The target is a DUF4258 domain-containing protein from Chloroflexota, or possibly one domain of it. The site is a largely helical surface, bordered by strands and the loop at the start of the chain. The binder is a 118-residue nanobody, whose three variable loops are called CDR1, CDR2 and CDR3.

Target sequence: MSANLVITDHARQRMARRNVSKQQLSFILEHGEETHCAGARLVHLRRKDIPEPLRRVDKFARLEGVTVVLSSDSPTVMTVWRNRRHGLRRIRDKPRYSC

Starting nanobody: QVQLVEYGGGSVQAGGYLRLSCVASGSTSSIGAMGWYRQAPGKERELVASIYSYGGARYADSVKGRFTISRDNAKNTVYLQMNSLKPEDTAVYYCAARRRARREFAYWGQGTQVTVSS

Here is the predicted structure of the unmutated complex.
């Protein structure tokens, strides 16, 4: 079952391009680490955030490094980023994400 | 600000069936996992079953194969189908929920009594 989320058209297009289903989006939002940055909430999924039994399940394991951007004042999904392993370092180095 | 209300508790004979439901209200978009705990007199509260917002379920060993948890996110409701009930299942059953991105269950219902007679 998917969580009740408000997803913008932009976010839907990004999810489709990055092959992130609504179920997978809910997974990231449930387990990921939220940070507040530049007037938005960012939820980033690290490997350690994935429950150990599910780390062996490809559908969820491959979500490591995905970031969901939420509106600061509502449960509205504004966009989604997908980063590879090397991309995690690039995210930490970008000033707008190092809040 | 989430409120949880349990329904469906009661008395039944061993081998019987009950279905519990729990309706969440308030800031329900912030809810992640939901589940059921139970507490028998003189014992610690224990997890019975939980279900993530995306559908994955977990069960205590003592209820696997007999109980089924399910969830209707549109209705903000979680269900526990309890089959093949035993006197050992007698307890107060509590609905529980947690916020997204949190590990601990922070919201609790008042509990509903389940009594299984021999």
């Amino acid at each position: 079952m998917s969580a009740n989320l408000v997803i913008t058209d932009h976010a839907r297009q990004r999810m489709a391009r990055r092959n992130v289903s609504k179920q997978q989006l809910s997974f990231i939002l449930e387990h990921g680490e939220e940070t507040h940055c530049a007037g938005a909430r960012l939820v980033h999924l690290r490997r350690k955030d994935i429950p150990e039994p599910l780390r062996r399940v490809d559908k969820f394991a491959r979500l490591e490094g995905v970031t969901v951007v939420l509106s600061s004042d509502s449960p509205t999904v504004m966009t989604v980023w997908r980063n590879r392993r090397h991309g995690l370092r690039r995210i930490r180095d970008k000033p707008r994400y190092s809040c | 600000q989430v409120q949880l209300v349990e329904y469906g508790g009661g008395s039944v004979q061993a081998g019987g069936y009950l279905r519990l439901s729990c309706v969440a209200s308030g800031s329900t978009s912030s809810i992640g996992a939901m589940g059921w705990y139970r507490q028998a007199p003189g014992k610690e509260r224990e997890l019975v079953a939980s279900i993530y917002s995306y559908g994955g379920a977990r069960y205590a060993d003592s209820v696997k194969g007999r109980f089924t948890i399910s969830r209707d996110n549109a209705k903000n409701t979680v269900y526990l189908q309890m089959n093949s009930l035993k006197p050992e299942d007698t307890a107060v059953y509590y609905c529980a929920a947690r916020r997204r991105a949190r590990r601990e269950f922070a919201y609790w219902g008042q509990g509903t009594q389940v009594t299984v007679s021999s």

Numbering runs sequentially along each chain and follows no antibody scheme. All structures and binding effects here are computed, and only experiments could confirm them.

In the starting model, the nanobody's CDR2 lays Tyr54 against the target's helices, while Arg98 in CDR3 forms a salt bridge with target Glu30. Framework residues Arg71 and Asn73 meet the start of the target chain. Each round mutates the nanobody's parent sequence, meaning the best design so far.

What is the predicted consequence of Ala33 to Gly together with Arg100 to Phe? Enhanced binding. In CDR3, Arg100 lay against target Leu29, close to the like charge of target Arg41. Phe100 keeps the Leu29 contact, adds target Leu5 and carries no charge, which plausibly suits this hydrophobic patch. In CDR1, Gly33 retains alanine's backbone hydrogen bond to target Glu30. Neither mutation can be credited alone, and both enter the parent sequence.

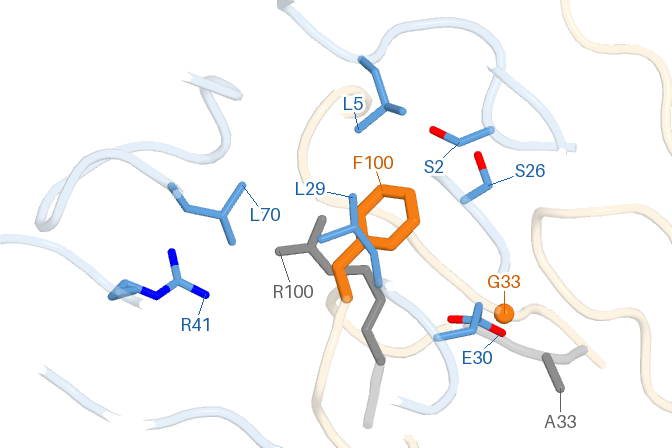
Arg100 to Phe and Ala33 to Gly near target Leu5, Leu29, Glu30 and Arg41, with old side chains gray, new ones orange and target residues blue. The close-ups each come from a single predicted structure, whose polar contacts are dashed; the discussion ignores those that don't recur across predictions.

What verdict do Ser53 to Trp and Tyr54 to Phe earn? Strongly unfavourable; predicted binding falls far, and the model cannot place the nanobody reliably. In the parent's CDR2, Ser53 touches target Glu30, while Tyr54 nestles among target Gln23, Ser26, Phe27, Glu30, His31 and Phe60 and hydrogen-bonds to His31. Phenylalanine lacks the hydroxyl and tryptophan may be too bulky, so either could be responsible.

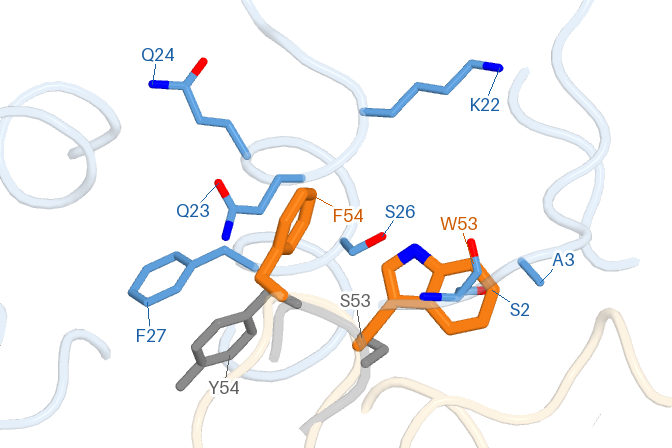
Ser53 to Trp and Tyr54 to Phe, overlaid on the parent pose near target Gln23, Ser26 and Phe27.

Are Tyr54 to Ala and Arg98 to Ile a gain, a loss or a wash? A large predicted loss, with no dependable pose. Alanine removes the ring that covers the helical surface, and isoleucine cannot replace Arg98's salt bridge to target Glu30. Their separate costs are unknown.

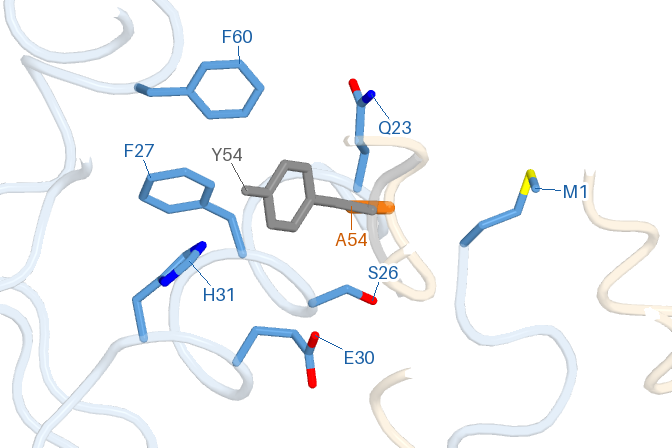
Tyr54 to Ala, overlaid on the parent pose beside target Phe27, Glu30, His31 and Phe60.

Would one expect Ala101 to Arg to bind less well than the parent sequence? No, far better binding is expected. This CDR3 alanine offered just a backbone hydrogen bond to target Leu29. Arginine hydrogen-bonds to Leu29's backbone and, through its own backbone, to Glu30. It also reaches the target's strands, lying against Val43 and forming a salt bridge with Glu34. These contacts apparently outweigh the repulsion from nearby target Arg41, and Arg101 is carried forward.

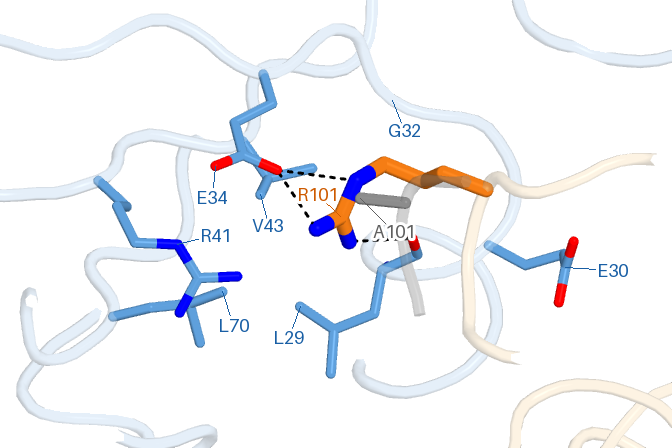
Ala101 to Arg among target Leu29, Glu30, Glu34, Arg41 and Val43.

Which is predicted to bind more strongly, the parent or a variant with Ser30 to Ile and Tyr52 to Leu? The parent, by a wide margin, and the variant's placement is uncertain. Ser30 in CDR1 rests on target Pro75, and Tyr52 in CDR2 covers target Glu30 and His31. Leucine may be a poor substitute for that flat ring, though this round cannot separate the mutations.

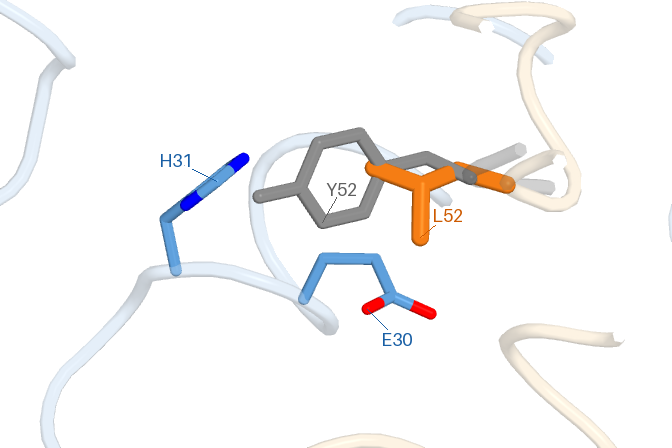
Tyr52 to Leu beside target Glu30 and His31.

Do Gly33 to Tyr and Arg101 to Gly make the nanobody bind better? No, predicted binding is far worse, and no convincing complex emerges. Glycine at 101 gives up the salt bridge to target Glu34 and the packing on Val43. Tyrosine may also crowd position 33, where the parent's glycine only grazes target Glu30.

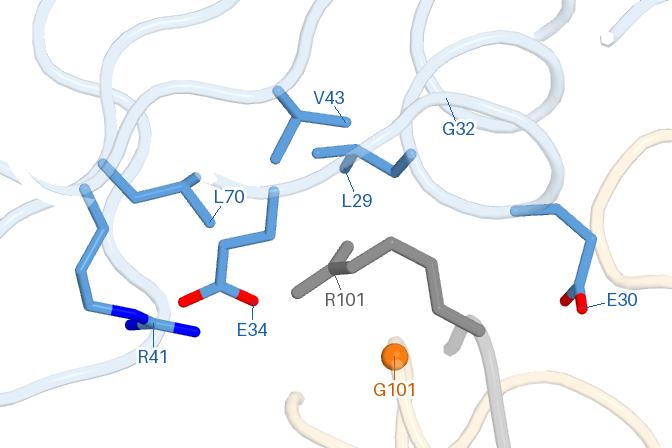
Arg101 to Gly, overlaid on the parent pose near target Leu29, Glu34 and Val43.

What does Ala57 to Pro do to predicted binding? It reduces it sharply, leaving no reliable pose. Ala57 has no lasting contact with the target, so contacts do not explain this. Proline restricts the backbone and lacks an amide hydrogen, which might distort CDR2.

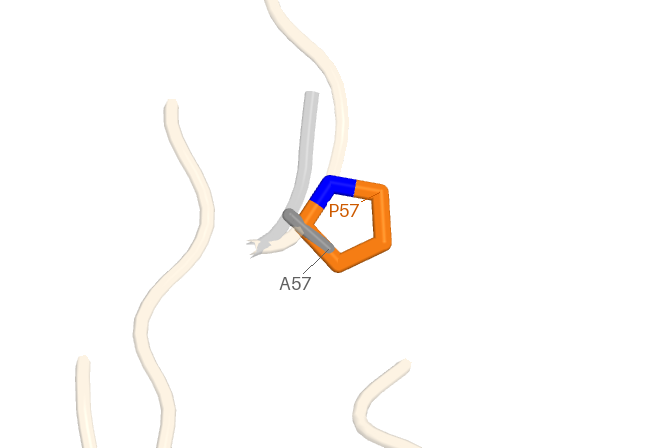
Ala57 to Pro, overlaid on the parent pose, with no target residue close enough to draw.

What is the verdict on Arg103 to Lys? Neutral; predicted binding is about flat. Neither side chain engages the target steadily from this CDR3 position, and the positive charge is preserved. Binder Ser53 and Phe100 pick up contacts with target Ala3 without evident benefit, so the parent stands.

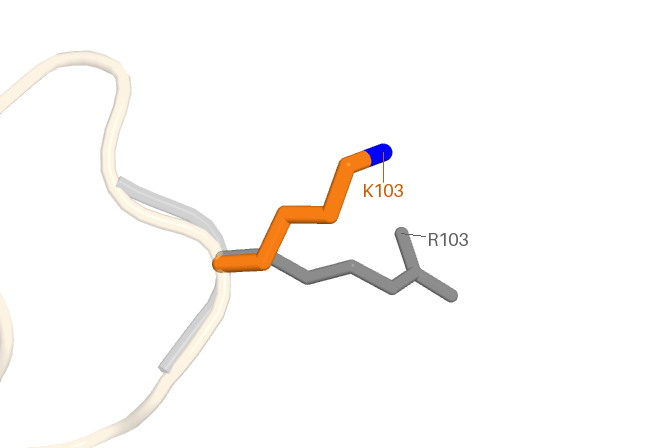
Arg103 to Lys, with no target residue close enough to draw.

Is Arg101 to Gly on its own a gain, a loss or a wash? A large predicted loss. Glycine merely brushes target Leu29 and Glu34, and arginine's salt bridge, hydrogen bonds and packing disappear. Binder Tyr54 also loses its packing against target Gln23 and Phe60. This mutation could account for the earlier result with Gly33 to Tyr, leaving that tyrosine's effect unknown.

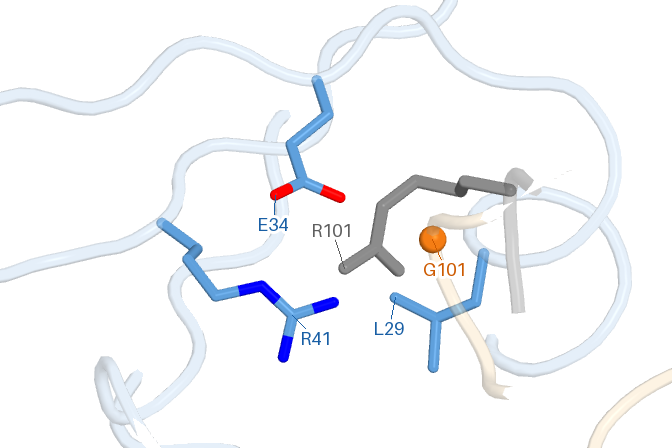
Arg101 to Gly near target Leu29, Glu34 and Arg41, with the parent overlaid on the new pose.

Should we expect Ser29 to Phe to bind less well than the parent? Yes, weaker binding is expected. This CDR1 serine only skims target Asn4, Leu5, Val6 and Pro75. Phenylalanine settles on Pro75, but binder Ser30 loses its contact there and framework Asn76 loses a hydrogen bond to target Asn4. The ring may displace its neighbours, at a cost that new hydrogen bonds to target Glu30 from Gly33 and Ser53 do not repay.

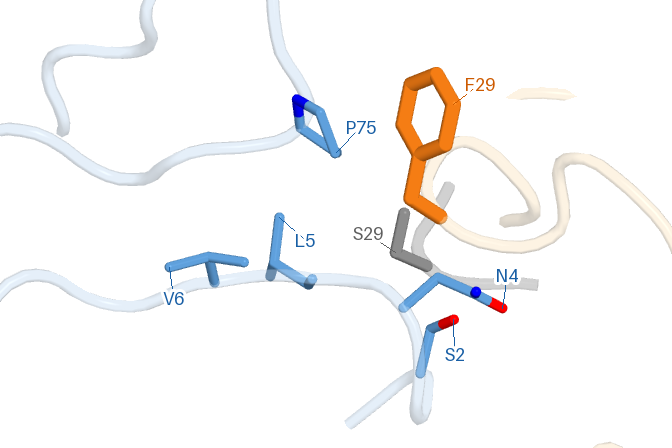
Ser29 to Phe beside target Asn4, Leu5, Val6 and Pro75.

How does a variant with Ser29 to Asn and Tyr54 to Arg rank against the parent? The parent is predicted to bind far more strongly, and the variant has no trustworthy pose. Flexible, charged arginine seems ill suited to replace a ring beside target Phe27 and Phe60. Asparagine at the lightly engaged position 29 may also contribute.

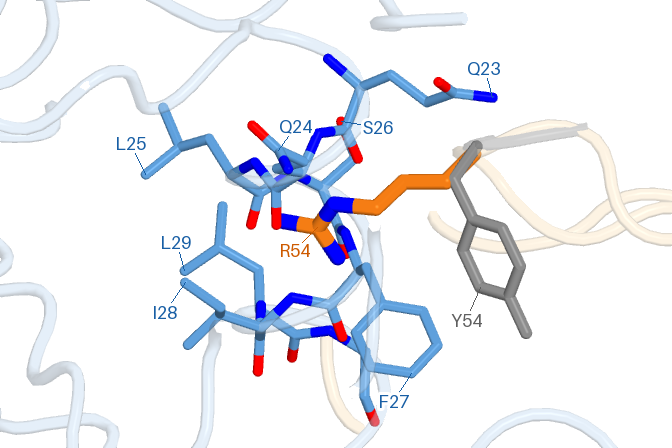
Tyr54 to Arg, overlaid on the parent pose near target Gln23, Ser26, Phe27 and Glu30.

Do Ser29 to Arg and Arg98 to Leu improve binding? No, it is predicted to be much worse, with the nanobody's position unresolved. Leucine forfeits the salt bridge to target Glu30, while arginine puts a long, charged side chain where a small serine sat near target Val6 and Pro75. Either could hurt.

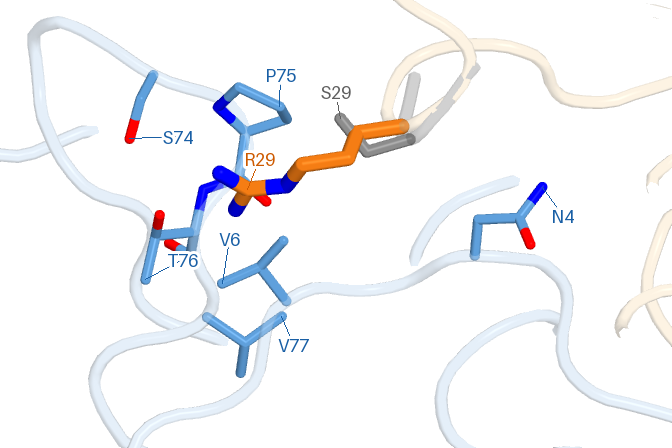
Ser29 to Arg, overlaid on the parent pose near target Asn4, Val6 and Pro75.

What is the predicted effect of Arg101 to Phe? Greatly reduced binding. The ring lies against target Leu29, Glu34, Val43 and Leu70, but the salt bridge and hydrogen bonds of Arg101 are gone. Alongside alanine and glycine, this suggests that the position needs arginine's charge and polar contacts as well as its size.

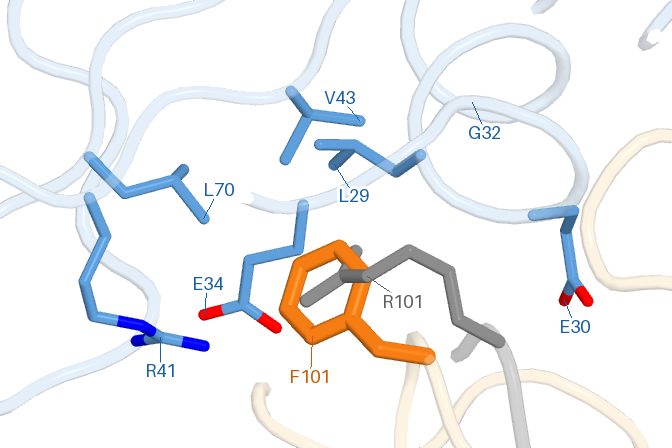
Arg101 to Phe among target Leu29, Glu34, Val43 and Leu70.

What verdict does Tyr54 to Leu get? Strongly unfavourable; predicted binding drops steeply and the model settles on no firm pose. Leucine is hydrophobic, but offers neither a broad ring for the surface around target Phe27 nor a hydroxyl for His31. As a single mutation, it ties the loss directly to this position.

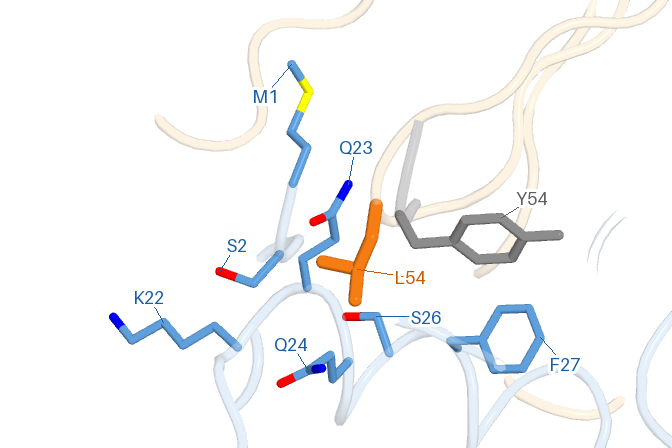
Tyr54 to Leu, overlaid on the parent pose near target Gln23, Ser26 and Phe27.

Do Ser29 to Gly and Tyr52 to Asp amount to a gain, a loss or a wash? A large predicted loss, without a credible pose. Aspartate removes the ring covering target Glu30 and His31 and brings a negative charge near the glutamate. Glycine gives up little contact but may loosen CDR1, so the cause remains uncertain.

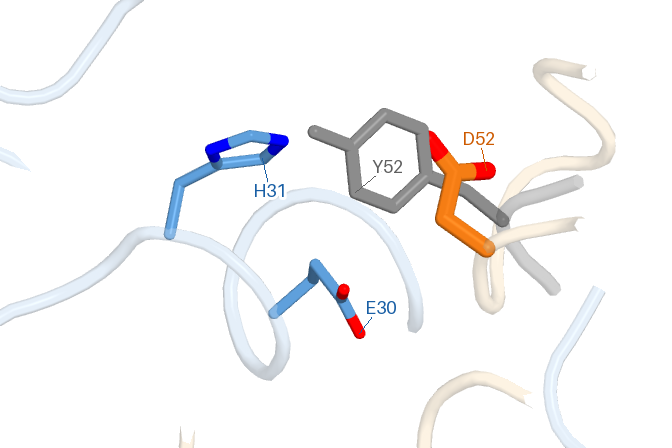
Tyr52 to Asp beside target Glu30 and His31.

Would Ile31 to Leu be expected to bind less well than the parent? No, comparable binding is expected. Both side chains only graze target Ala3 from CDR1, and they share a size and hydrophobic character. A few contacts shift elsewhere, but the parent keeps isoleucine.

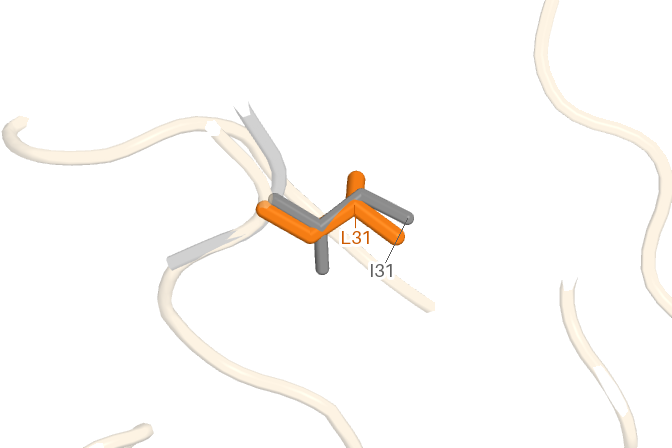
Ile31 to Leu, with no target residue close enough to draw.

Which binds more strongly in the model, the parent or Ser30 to Ile alone? Neither; they look equivalent, and serine stays. Isoleucine rests on target Pro75 just as serine does. This points to Tyr52 to Leu as the likelier cause of the loss when those mutations were paired.

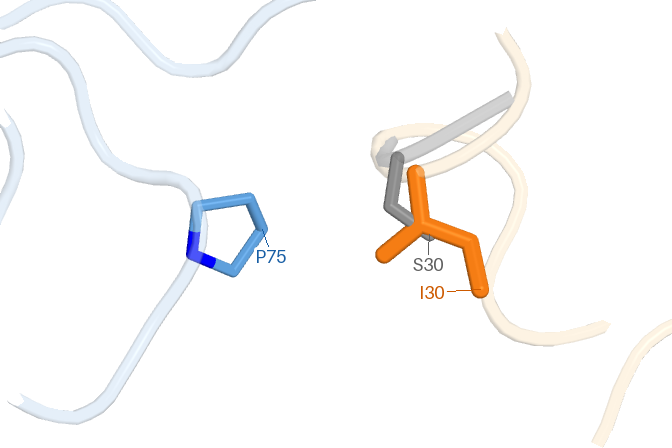
Ser30 to Ile beside target Pro75.

Do Ser29 to Thr and Arg98 to Gln make binding better? No, the prediction is far worse. Threonine leans on target Asn4, while binder Ser30 and Asn73 lose some packing. Glutamine hardly reaches target Glu30, so the salt bridge is lost. That loss is common to every Arg98 replacement and is a likely cause, though each came with another mutation.

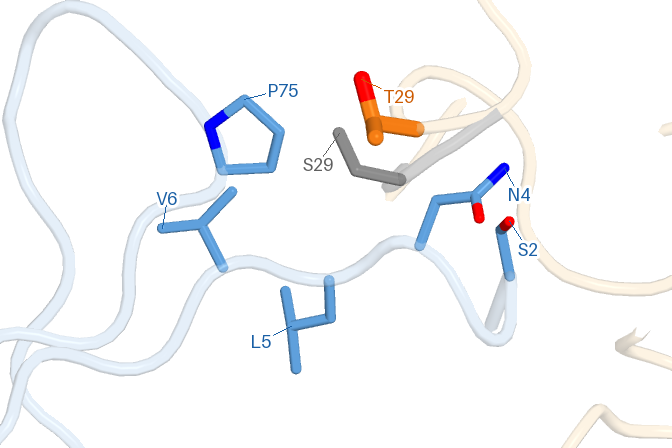
Ser29 to Thr near target Asn4, Leu5, Val6 and Pro75.

What is the predicted consequence of Gly56 to Val? Enhanced binding. This CDR2 glycine had no steady contact, whereas valine meets target Phe60, probably extending the hydrophobic contact made by binder Tyr54. Binder Gly33 and Ser53 regain hydrogen bonds to target Glu30, while some peripheral contacts fade. Val56 joins the parent sequence.

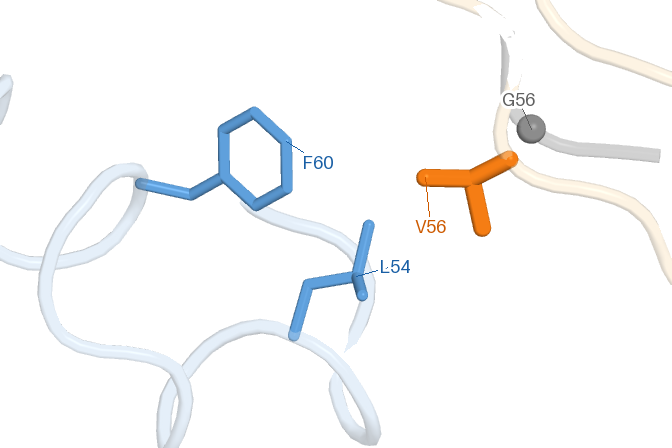
Gly56 to Val beside target Leu54 and Phe60.

The best design overall combines Ala33 to Gly, Gly56 to Val, Arg100 to Phe and Ala101 to Arg. It is predicted to bind far better than the starting nanobody, with a confidently modelled interface.

Final nanobody: QVQLVEYGGGSVQAGGYLRLSCVASGSTSSIGGMGWYRQAPGKERELVASIYSYGVARYADSVKGRFTISRDNAKNTVYLQMNSLKPEDTAVYYCAARRFRRREFAYWGQGTQVTVSS

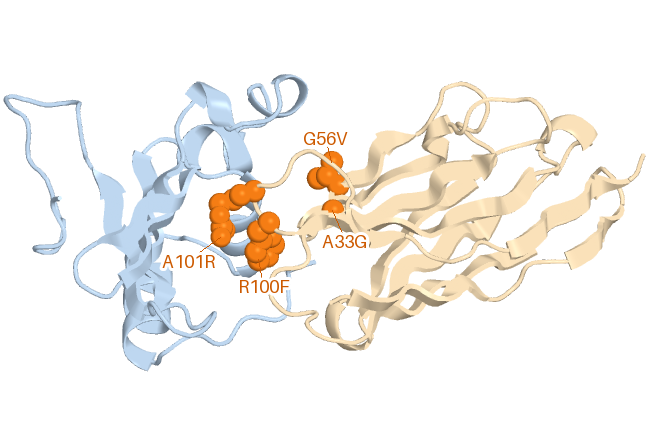
The final complex, with the target pale blue, the binder pale orange and side chains that differ from the start as orange spheres.

So what does this target want? The predictions favor a binder that surrounds target Glu30, with a salt bridge from Arg98, packing from the Tyr52 ring and hydrogen bonds from Gly33 and Ser53. The best-supported side chains are binder Tyr54, which covers the helical surface and hydrogen-bonds to target His31, and binder Arg101, which pairs with target Glu34. On either side, the models favor hydrophobic residues: Val56 against target Phe60 and, less certainly because it arrived in a pair, Phe100 against target Leu29.

They disfavor replacing Tyr54, stripping the charge from 101, a bulky ring at binder position 29 and proline at 57. Replacing Tyr52 or Arg98 also looks costly, though that evidence comes from paired mutations. Binder positions 30, 31 and 103 tolerate the substitutions tried, with no predicted gain.